A tyrosine in one of the target's loops stood out in this site, with three binder side chains gathered against it. The target was a DUF7668 domain-containing protein from an unclassified Emticicia, possibly a single domain of it, and the binder was a helical minibinder of 90 residues.

Target sequence: MKKNNIEKILKKVVEYLTDGNYNLVYENDKNKRLSIAEIETAIKEYNGTISFPPNNAFDNFYDYNDESSNENFIEFNLWFDNSESDLTLSITIYETGEYSIEDIHVL

Starting binder: SETAEERRDRERMRRANRHFEKGEQGIIILVKMHKRLAEKDGIEFTEDTAEKLYRILVNWAENNLSFEEHVEDIRENGLYEFVEIAERIF

The two are predicted to dock like this:
């Protein structure tokens, strides 16, 4: 999967999280492994205030699959108080433009 | 009701099984995740480390170990710095 396709989906999901639109994260989640409440709790119980990353931060995700894969497991560090945090969004991104939230946890 | 420890164990097995169900590719992803965190923390990660972790993860998946049994397997292979890394991943 091409990097730009991954970045587009990451930006949208991170925007929902930053804006507190946890229901939109959940409703668009293909597998719905986390409830709306679990998503909200993961963000709100972390120390600080979630902030939208600078645009160049979206160049720095970890893709554990290769470019030929149609389903890529991605890790992206969320930002709090305008700083990169250890609270990591683990997300599967599909070639279709769908995603599944796998976890939001400290790595 | 479920204890905090029982919930934690269930979550750890769930996280591991997402990768195990993908077979060899899932194990390769897990080894890469350990490598990434080791490099971030300045922990040496050699080809020998990767081979040992691969076999340890396969053993966990094939023998239905608990997370605690998996951690003991890591220790028995001399990979002491990777106990904390595994606790972060899972």
């Amino acid at each position: 999967m091409k990097k730009n396709n991954i970045e587009k989906i990451l930006k949208k999901v991170v925007e929902y999280l930053t804006d507190g639109n946890y229901n939109l994260v959940y409703e668009n989640d293909k597998n719905k492994r986390l409830s709306i409440a679990e998503i909200e709790t993961a963000i709100k119980e972390y120390n600080g205030t979630i902030s939208f990353p600078p645009n160049n931060a979206f160049d720095n995700f970890y893709d554990y699959n290769d470019e030929s894969s149609n389903e890529n497991f991605i890790e992206f560090n969320l930002w709090f108080d305008n700083s990169e945090s250890d609270l990591t969004l683990s997300i599967t991104i599909y070639e279709t433009g769908e995603y599944s939230i796998e976890d939001i946890h400290v790595l | 009701s479920e204890t905090a420890e029982e919930r934690r164990d269930r979550e750890r097995m769930r996280r591991a099984n997402r990768h195990f169900e993908k077979g060899e590719q899932g194990i390769i992803i897990l080894v890469k995740m350990h490598k990434r965190l080791a490099e971030k923390d300045g922990i040496e990660f050699t080809e020998d480390t990767a081979e040992k972790l691969y076999r340890i993860l396969v053993n966990w998946a094939e023998n239905n170990l608990s997370f605690e049994e998996h951690v003991e397997d890591i220790r028995e292979n001399g990979l002491y710095e990777f106990v904390e890394i595994a606790e972060r991943i899972f």

Nothing here was measured: every structure and every effect on binding was predicted.

That tyrosine, the target's Tyr64, met Ile29, Lys32 and Met33 of the binder's second helix. Nearby lay the target's Tyr62 and Phe73 and several acidic strand residues. All mutations were made in the binder, each time on the best sequence so far, called the parent sequence.

## Design 1

Arginine 18 to histidine altered a first-helix residue that paired with the target's Glu102 but sat near its like-charged Arg33. The sequence containing it was predicted to bind about as tightly as the parent sequence, which was retained. His18 packed against the target's Phe73 and hydrogen-bonded to Glu102, perhaps offsetting the lost salt bridge.

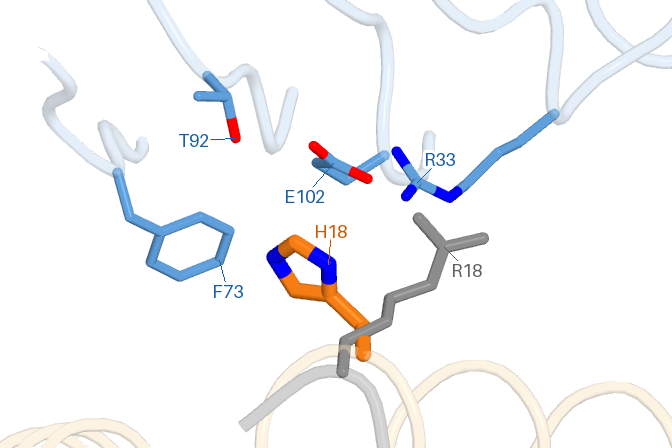
Arginine 18 to histidine, with the old side chain gray, the new one orange, and target Arg33, Phe73 and Glu102 blue. Here and below, any dashes link polar atoms that lie close in one sampled model; only those that persist from model to model count as bonds in the text.

## Design 2

The mutations were arginine 15 to glutamine, glutamine 25 to glutamate, arginine 36 to histidine and isoleucine 89 to lysine. Arg15 and Arg36 had formed salt bridges with the target's Asp103 and Glu75, while the other two only grazed the target. Were the binder to take on all four, the predicted result would be a loss of binding. The binder shifted and both bridges disappeared, which a new one from Lys89 to Glu75 apparently could not repay.

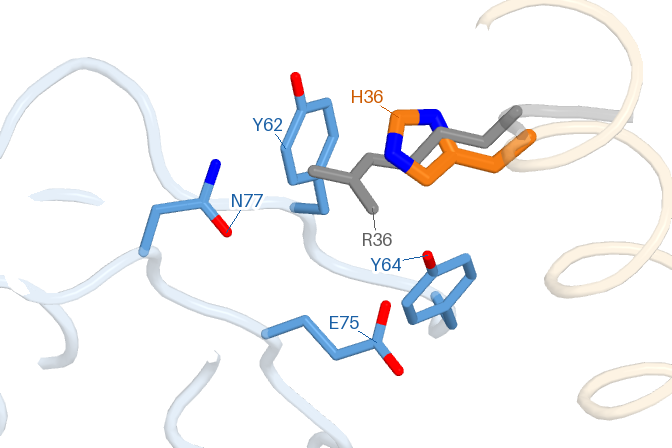
Arginine 36 to histidine, near target Tyr62, Tyr64 and Glu75.

## Design 3

This design combined arginine 15 to asparagine, isoleucine 29 to valine, arginine 88 to glutamine and isoleucine 89 to alanine. On the target, Arg15 had paired with Asp103, Ile29 had rested on Tyr64, Arg88 had hydrogen-bonded to the Leu107 backbone, and Ile89 had brushed His105. Together the mutations seemed to hurt predicted binding. Val29 still reached Tyr64, but the salt bridge and hydrogen bond were gone, and either loss could have mattered.

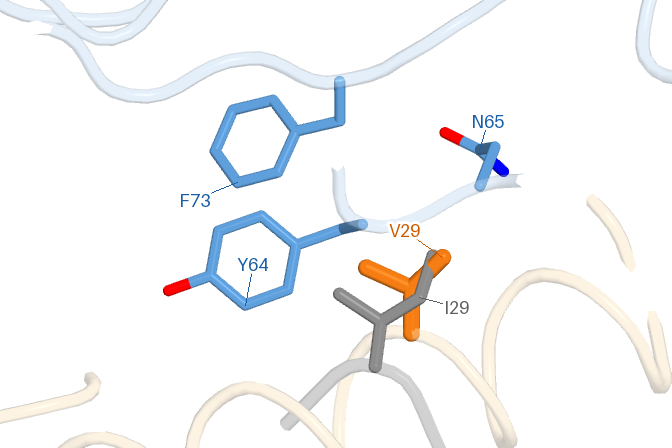
Isoleucine 29 to valine, near target Tyr64 and Phe73.

## Design 4

Arginine 36 to lysine changed the second-helix residue that lay against the target's Tyr62 and paired with Glu75. Set against the parent sequence, the variant showed superior predicted binding and became the new parent. Lysine kept both interactions, so the contacts did not explain the gain, though its slimmer tip may have fitted more easily.

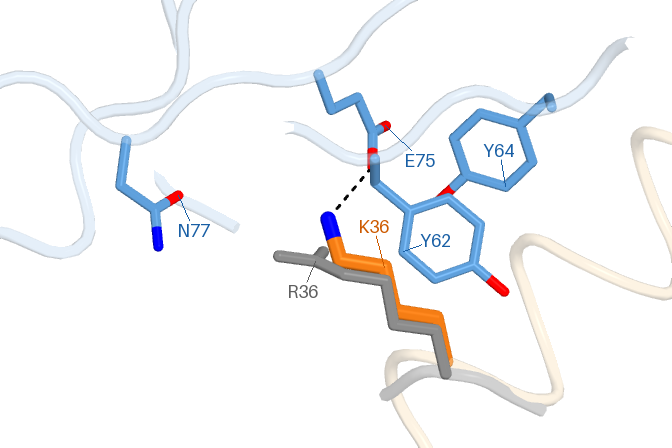
Arginine 36 to lysine, near target Tyr62 and Glu75.

## Design 5

Next came arginine 14 to tyrosine, methionine 33 to glutamine and lysine 36 to serine. Arg14 had been near the target's Arg33, Met33 had covered Tyr64 and Phe73, and Lys36 had paired with Glu75. This variant was predicted to bind far less tightly than the parent sequence. Tyr14 packed on the target's Arg33 and Gln33 hydrogen-bonded to Glu75, but Ser36 made no salt bridge. Losing that charge and placing a polar amide against aromatic rings were both plausible costs.

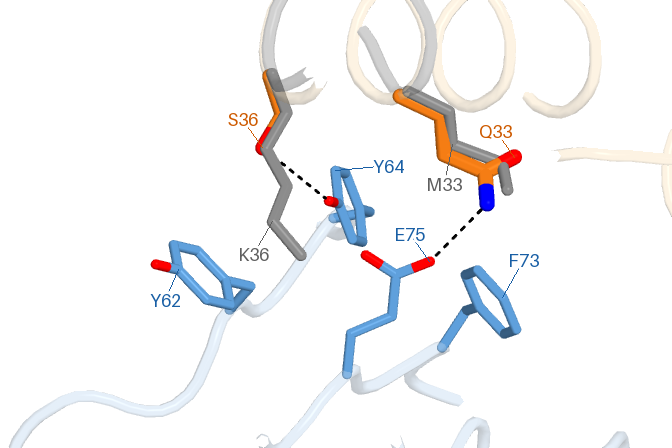
Methionine 33 to glutamine and lysine 36 to serine, near target Tyr62, Tyr64, Phe73 and Glu75.

## Design 6

Glutamate 51 to arginine reversed a charge on the third helix, at a position with no steady target contact. Against the parent sequence, it left predicted binding essentially unchanged and was not kept. Arg51 was also out of reach of the target, which probably explained the indifference.

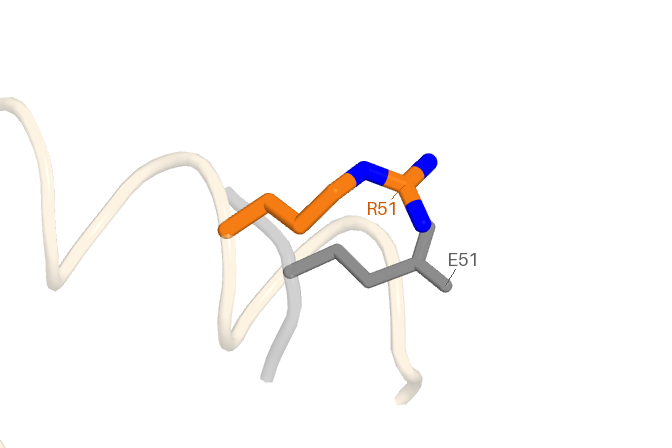
Glutamate 51 to arginine, with no target residue close enough to draw.

## Design 7

The mutations were arginine 14 to histidine, arginine 18 to glutamine, methionine 33 to tyrosine and arginine 88 to isoleucine. The old residues had faced the target's Arg33, Glu102, the Tyr64 and Phe73 pair, and Leu107, respectively. The sequence containing them was predicted to bind much more loosely, and no reliable placement on the target emerged. Removing three positive charges or crowding the aromatic patch might have been responsible.

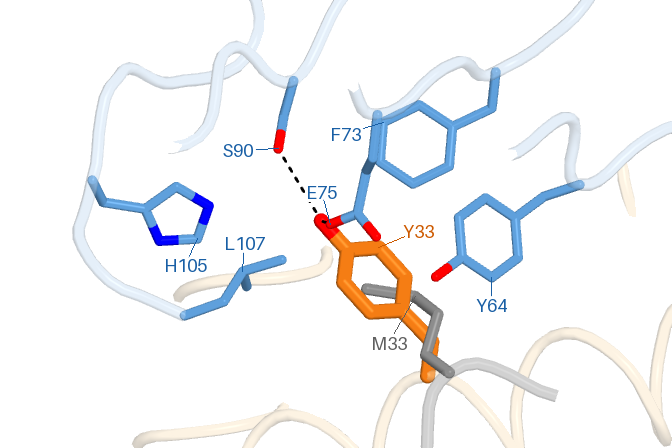
Methionine 33 to tyrosine, near target Tyr64, Phe73 and Glu75.

## Design 8

This design carried arginine 7 to aspartate, histidine 19 to tyrosine and lysine 22 to leucine. Arg7 had no steady partner, His19 lay on the target's Phe73, and Lys22 paired with its Glu71. Were the binder to adopt these, a large loss of binding would be expected. Tyr19 stayed on Phe73, but the binder's Met33 lost that contact, and Leu22 could not pair with Glu71. Arg18 also traded Glu102 for Asp103 on the target, suggesting a broader disturbance.

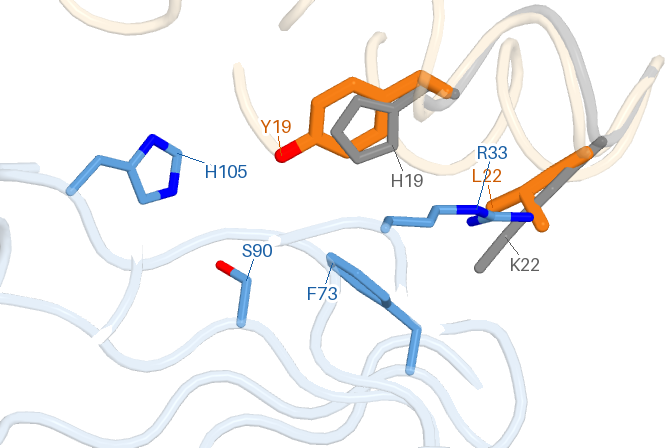
Histidine 19 to tyrosine and lysine 22 to leucine near target Arg33 and Phe73, with the old binder laid onto the new pose.

## Design 9

Lysine 36 to isoleucine put a branched hydrocarbon where the binder had met the target's Tyr62 and Glu75. In the prediction, this seemed to hurt binding badly. Ile36 packed against both Tyr62 and Tyr64 but offered Glu75 no charge. As a lone mutation, it suggested that extra nonpolar contact could not replace this salt bridge.

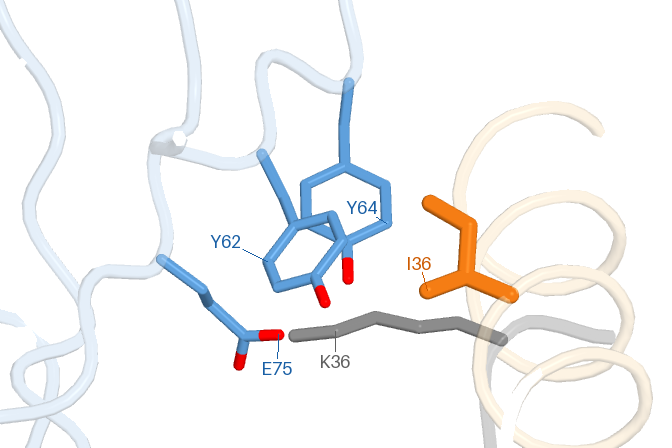
Lysine 36 to isoleucine, near target Tyr62, Tyr64 and Glu75.

## Design 10

The first helix received aspartate 9 to glutamate, arginine 15 to tyrosine and arginine 18 to asparagine. Asp9 had no steady contact, while the arginines had paired with the target's Asp103 and Glu102. Compared with the parent sequence, the variant had superior modelled binding, and all three mutations were carried forward.

Tyr15 lay across the target's Glu102, Asp103 and His105, and Asn18 hydrogen-bonded to its Arg33 and Glu102. The binder's Arg14 now bonded to the Arg33 backbone and paired with target Glu38, although binder Glu11 also came near that acid. The new network may have outweighed the two lost bridges.

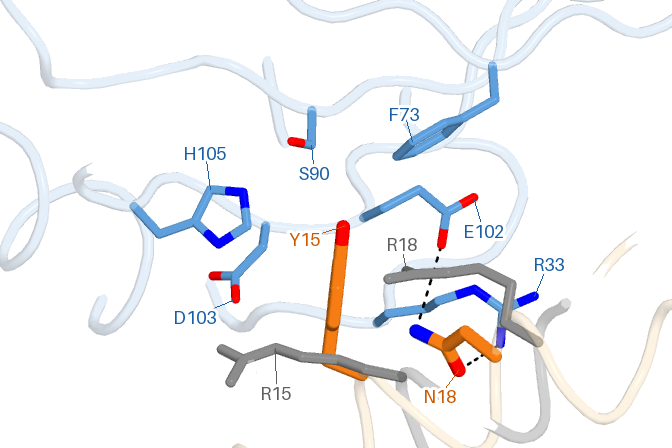
Arginine 18 to asparagine and arginine 15 to tyrosine, near target Arg33, Glu102, Asp103 and His105.

## Design 11

The mutations were glutamate 21 to arginine, lysine 32 to glutamine, lysine 36 to glutamine and lysine 40 to arginine. Glu21 and Lys40 had skimmed the target's Arg33 and Leu107, Lys32 had bonded to its Tyr64 backbone, and Lys36 had paired with Glu75. This variant was computed to bind far less tightly than the parent sequence. Arg40 gained a hydrogen bond to the Leu107 backbone, but the glutamines lost both lysines' polar links and Arg21 approached the positive Arg33, all likely drawbacks.

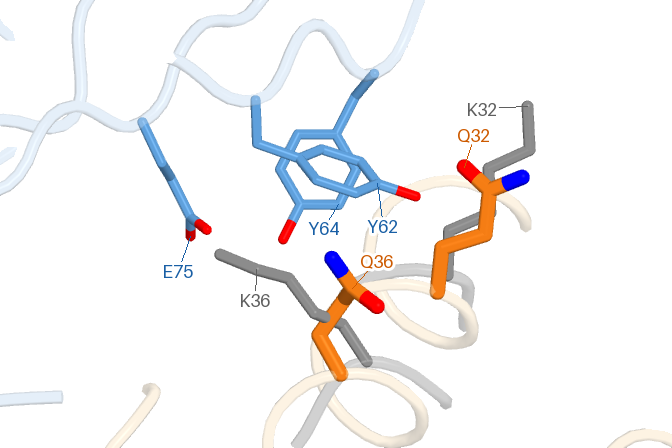
Lysines 36 and 32 to glutamine, near target Tyr62, Tyr64 and Glu75.

## Design 12

This design joined arginine 10 to tyrosine, arginine 14 to methionine, histidine 19 to glutamate and leucine 37 to alanine. Arg14 had held the target's Arg33 and Glu38, and His19 had lain on Phe73, while the others made little or no contact. Against the parent sequence, the set was predicted to leave a far poorer binder, with no dependable pose. Losing Arg14's links or adding an acid beside Phe73 could have contributed.

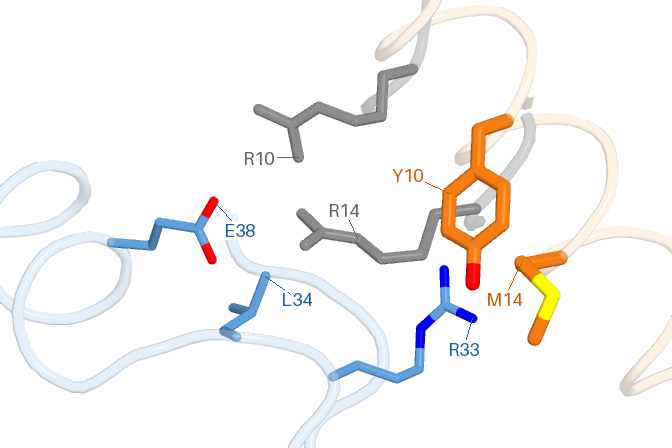
Arginine 14 to methionine and arginine 10 to tyrosine, near target Arg33, Leu34 and Glu38.

## Design 13

Here the mutations were arginine 14 to leucine, tyrosine 15 to leucine, histidine 19 to serine and arginine 88 to glutamate. Their predecessors' target partners included Glu38, Asp103, Phe73 and Leu107, respectively. The sequence containing them was expected to bind much more loosely. Its position on the target was uncertain, perhaps because four contacts were disturbed at once.

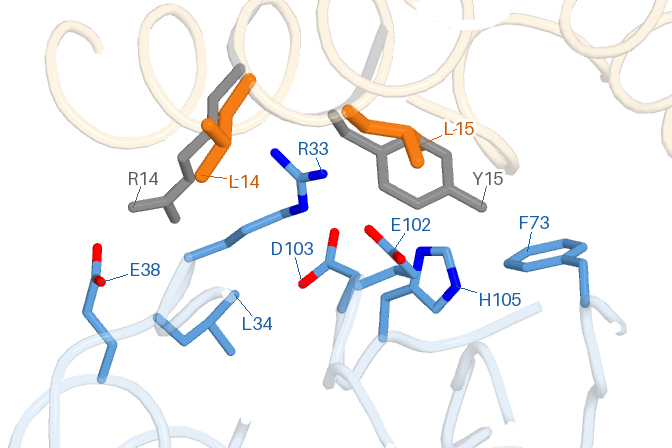
Tyrosine 15 and arginine 14 to leucine near target Glu38, Asp103 and His105, with the variant laid onto the earlier pose.

## Design 14

Arginine 12 to histidine changed a first-helix residue with no steady target contact. Were the binder to take it on alone, the computed result would be weaker binding. His12 made no steady contact either, so the interface offered no explanation.

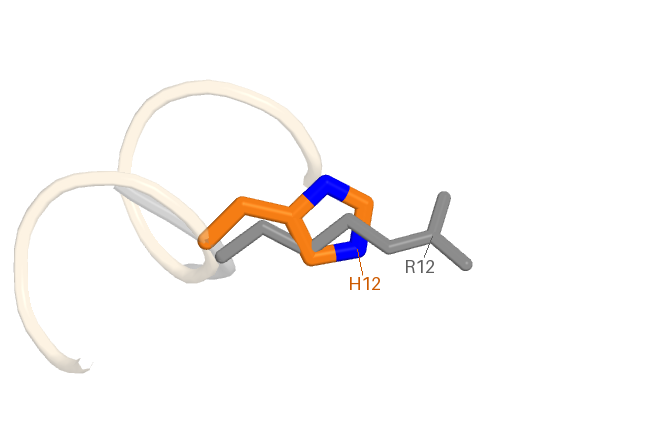
Arginine 12 to histidine, with no target residue close enough to draw.

## Design 15

The design combined tyrosine 15 to leucine, arginine 88 to alanine and isoleucine 89 to leucine. Tyr15 had covered the target's Glu102, Asp103 and His105, Arg88 had bonded to the Leu107 backbone, and Ile89 had touched only lightly. The combination appeared to hurt modelled binding. All three replacements merely grazed the target, and a new bond from binder Lys40 to the Leu107 backbone apparently fell short of compensating.

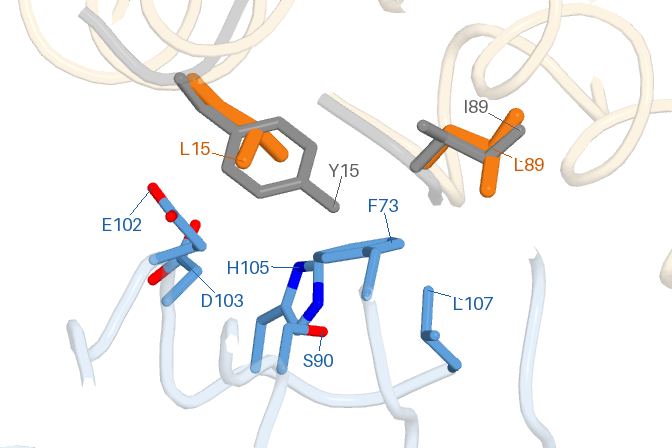
Tyrosine 15 and isoleucine 89 to leucine, near target Glu102, Asp103, His105 and Leu107.

## Design 16

The mutations were arginine 14 to asparagine, glutamate 21 to isoleucine, lysine 22 to glutamine and arginine 88 to glutamine. Arg14 and Lys22 had paired with the target's Glu38 and Glu71, Glu21 had brushed Arg33, and Arg88 had bonded to Leu107. Set beside the parent sequence, the variant's predicted binding was far inferior. Gln88 still packed against Leu107, but both salt bridges vanished, a likely source of the decline.

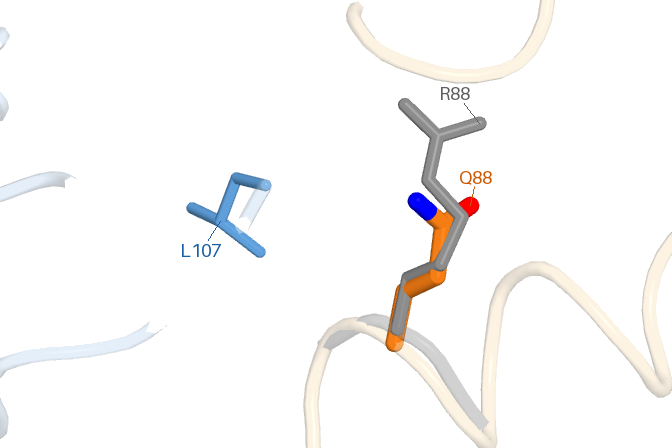
Arginine 88 to glutamine, near target Leu107.

## Design 17

The first helix took glutamate 11 to isoleucine, arginine 12 to histidine, tyrosine 15 to arginine and asparagine 18 to arginine. Glu11 had sat near the target's like-charged Glu38, Arg12 had no steady partner, Tyr15 had covered Glu102, Asp103 and His105, and Asn18 had bonded to Arg33 and Glu102. This variant was predicted to bind more tightly than the parent sequence and replaced it.

Both restored arginines paired with the target's Asp103, and Arg18 also bonded to the Glu102 backbone. Ile11 made no steady contact but may have relieved repulsion from Glu38. His12 came along despite having been unfavorable alone, a reminder that a group's result need not apply to each member.

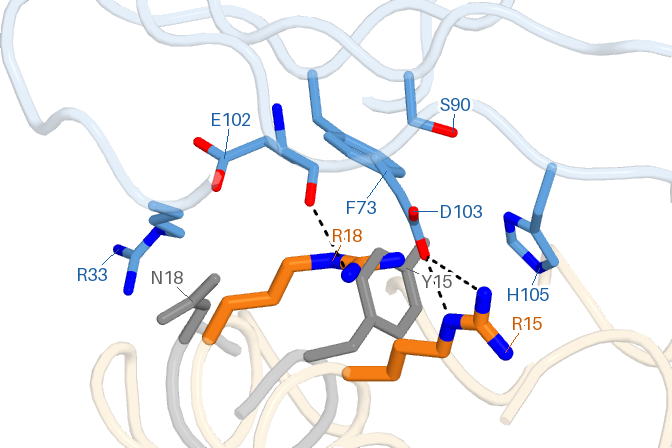
Asparagine 18 and tyrosine 15 to arginine, near target Arg33, Glu102, Asp103 and His105.

## What the target favored

Design 17 was the best overall, with a confidently modelled interface and far better predicted binding than the start. It differed from the starting binder only at Glu9, Ile11, His12 and Lys36.

Final binder: SETAEERRERIHMRRANRHFEKGEQGIIILVKMHKKLAEKDGIEFTEDTAEKLYRILVNWAENNLSFEEHVEDIRENGLYEFVEIAERIF

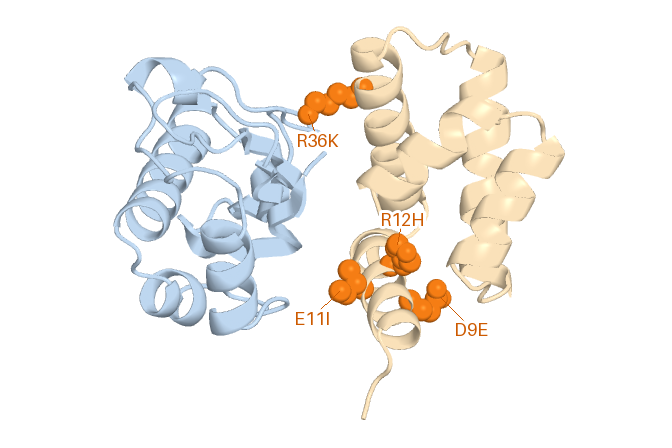
The final complex, with the target pale blue, the binder pale orange, and side chains that differ from the start as orange spheres.

The predictions favored positive side chains facing the target's acids. The clearest case was binder position 36, opposite Glu75, where lysine surpassed arginine and isoleucine fared far worse. Combined mutations gave less direct support for Arg14 at the target's Glu38 and Lys22 at Glu71. Binder positions 15 and 18 were more flexible, accepting either two arginines or tyrosine with asparagine along the strand bearing Glu102 and Asp103.

Between these charges, the binder's His19, Ile29, Lys32 and Met33 covered the target's Phe73 and Tyr64, while Leu37, Arg88 and Ile89 met its chain end around His105 and Leu107. The predictions favored preserving that packing and Arg88's hydrogen bond. They argued against neutral replacements at binder positions 14, 22 and 36 and, more tentatively, against an acid near the target's Glu38 or a base at position 21 beside its Arg33.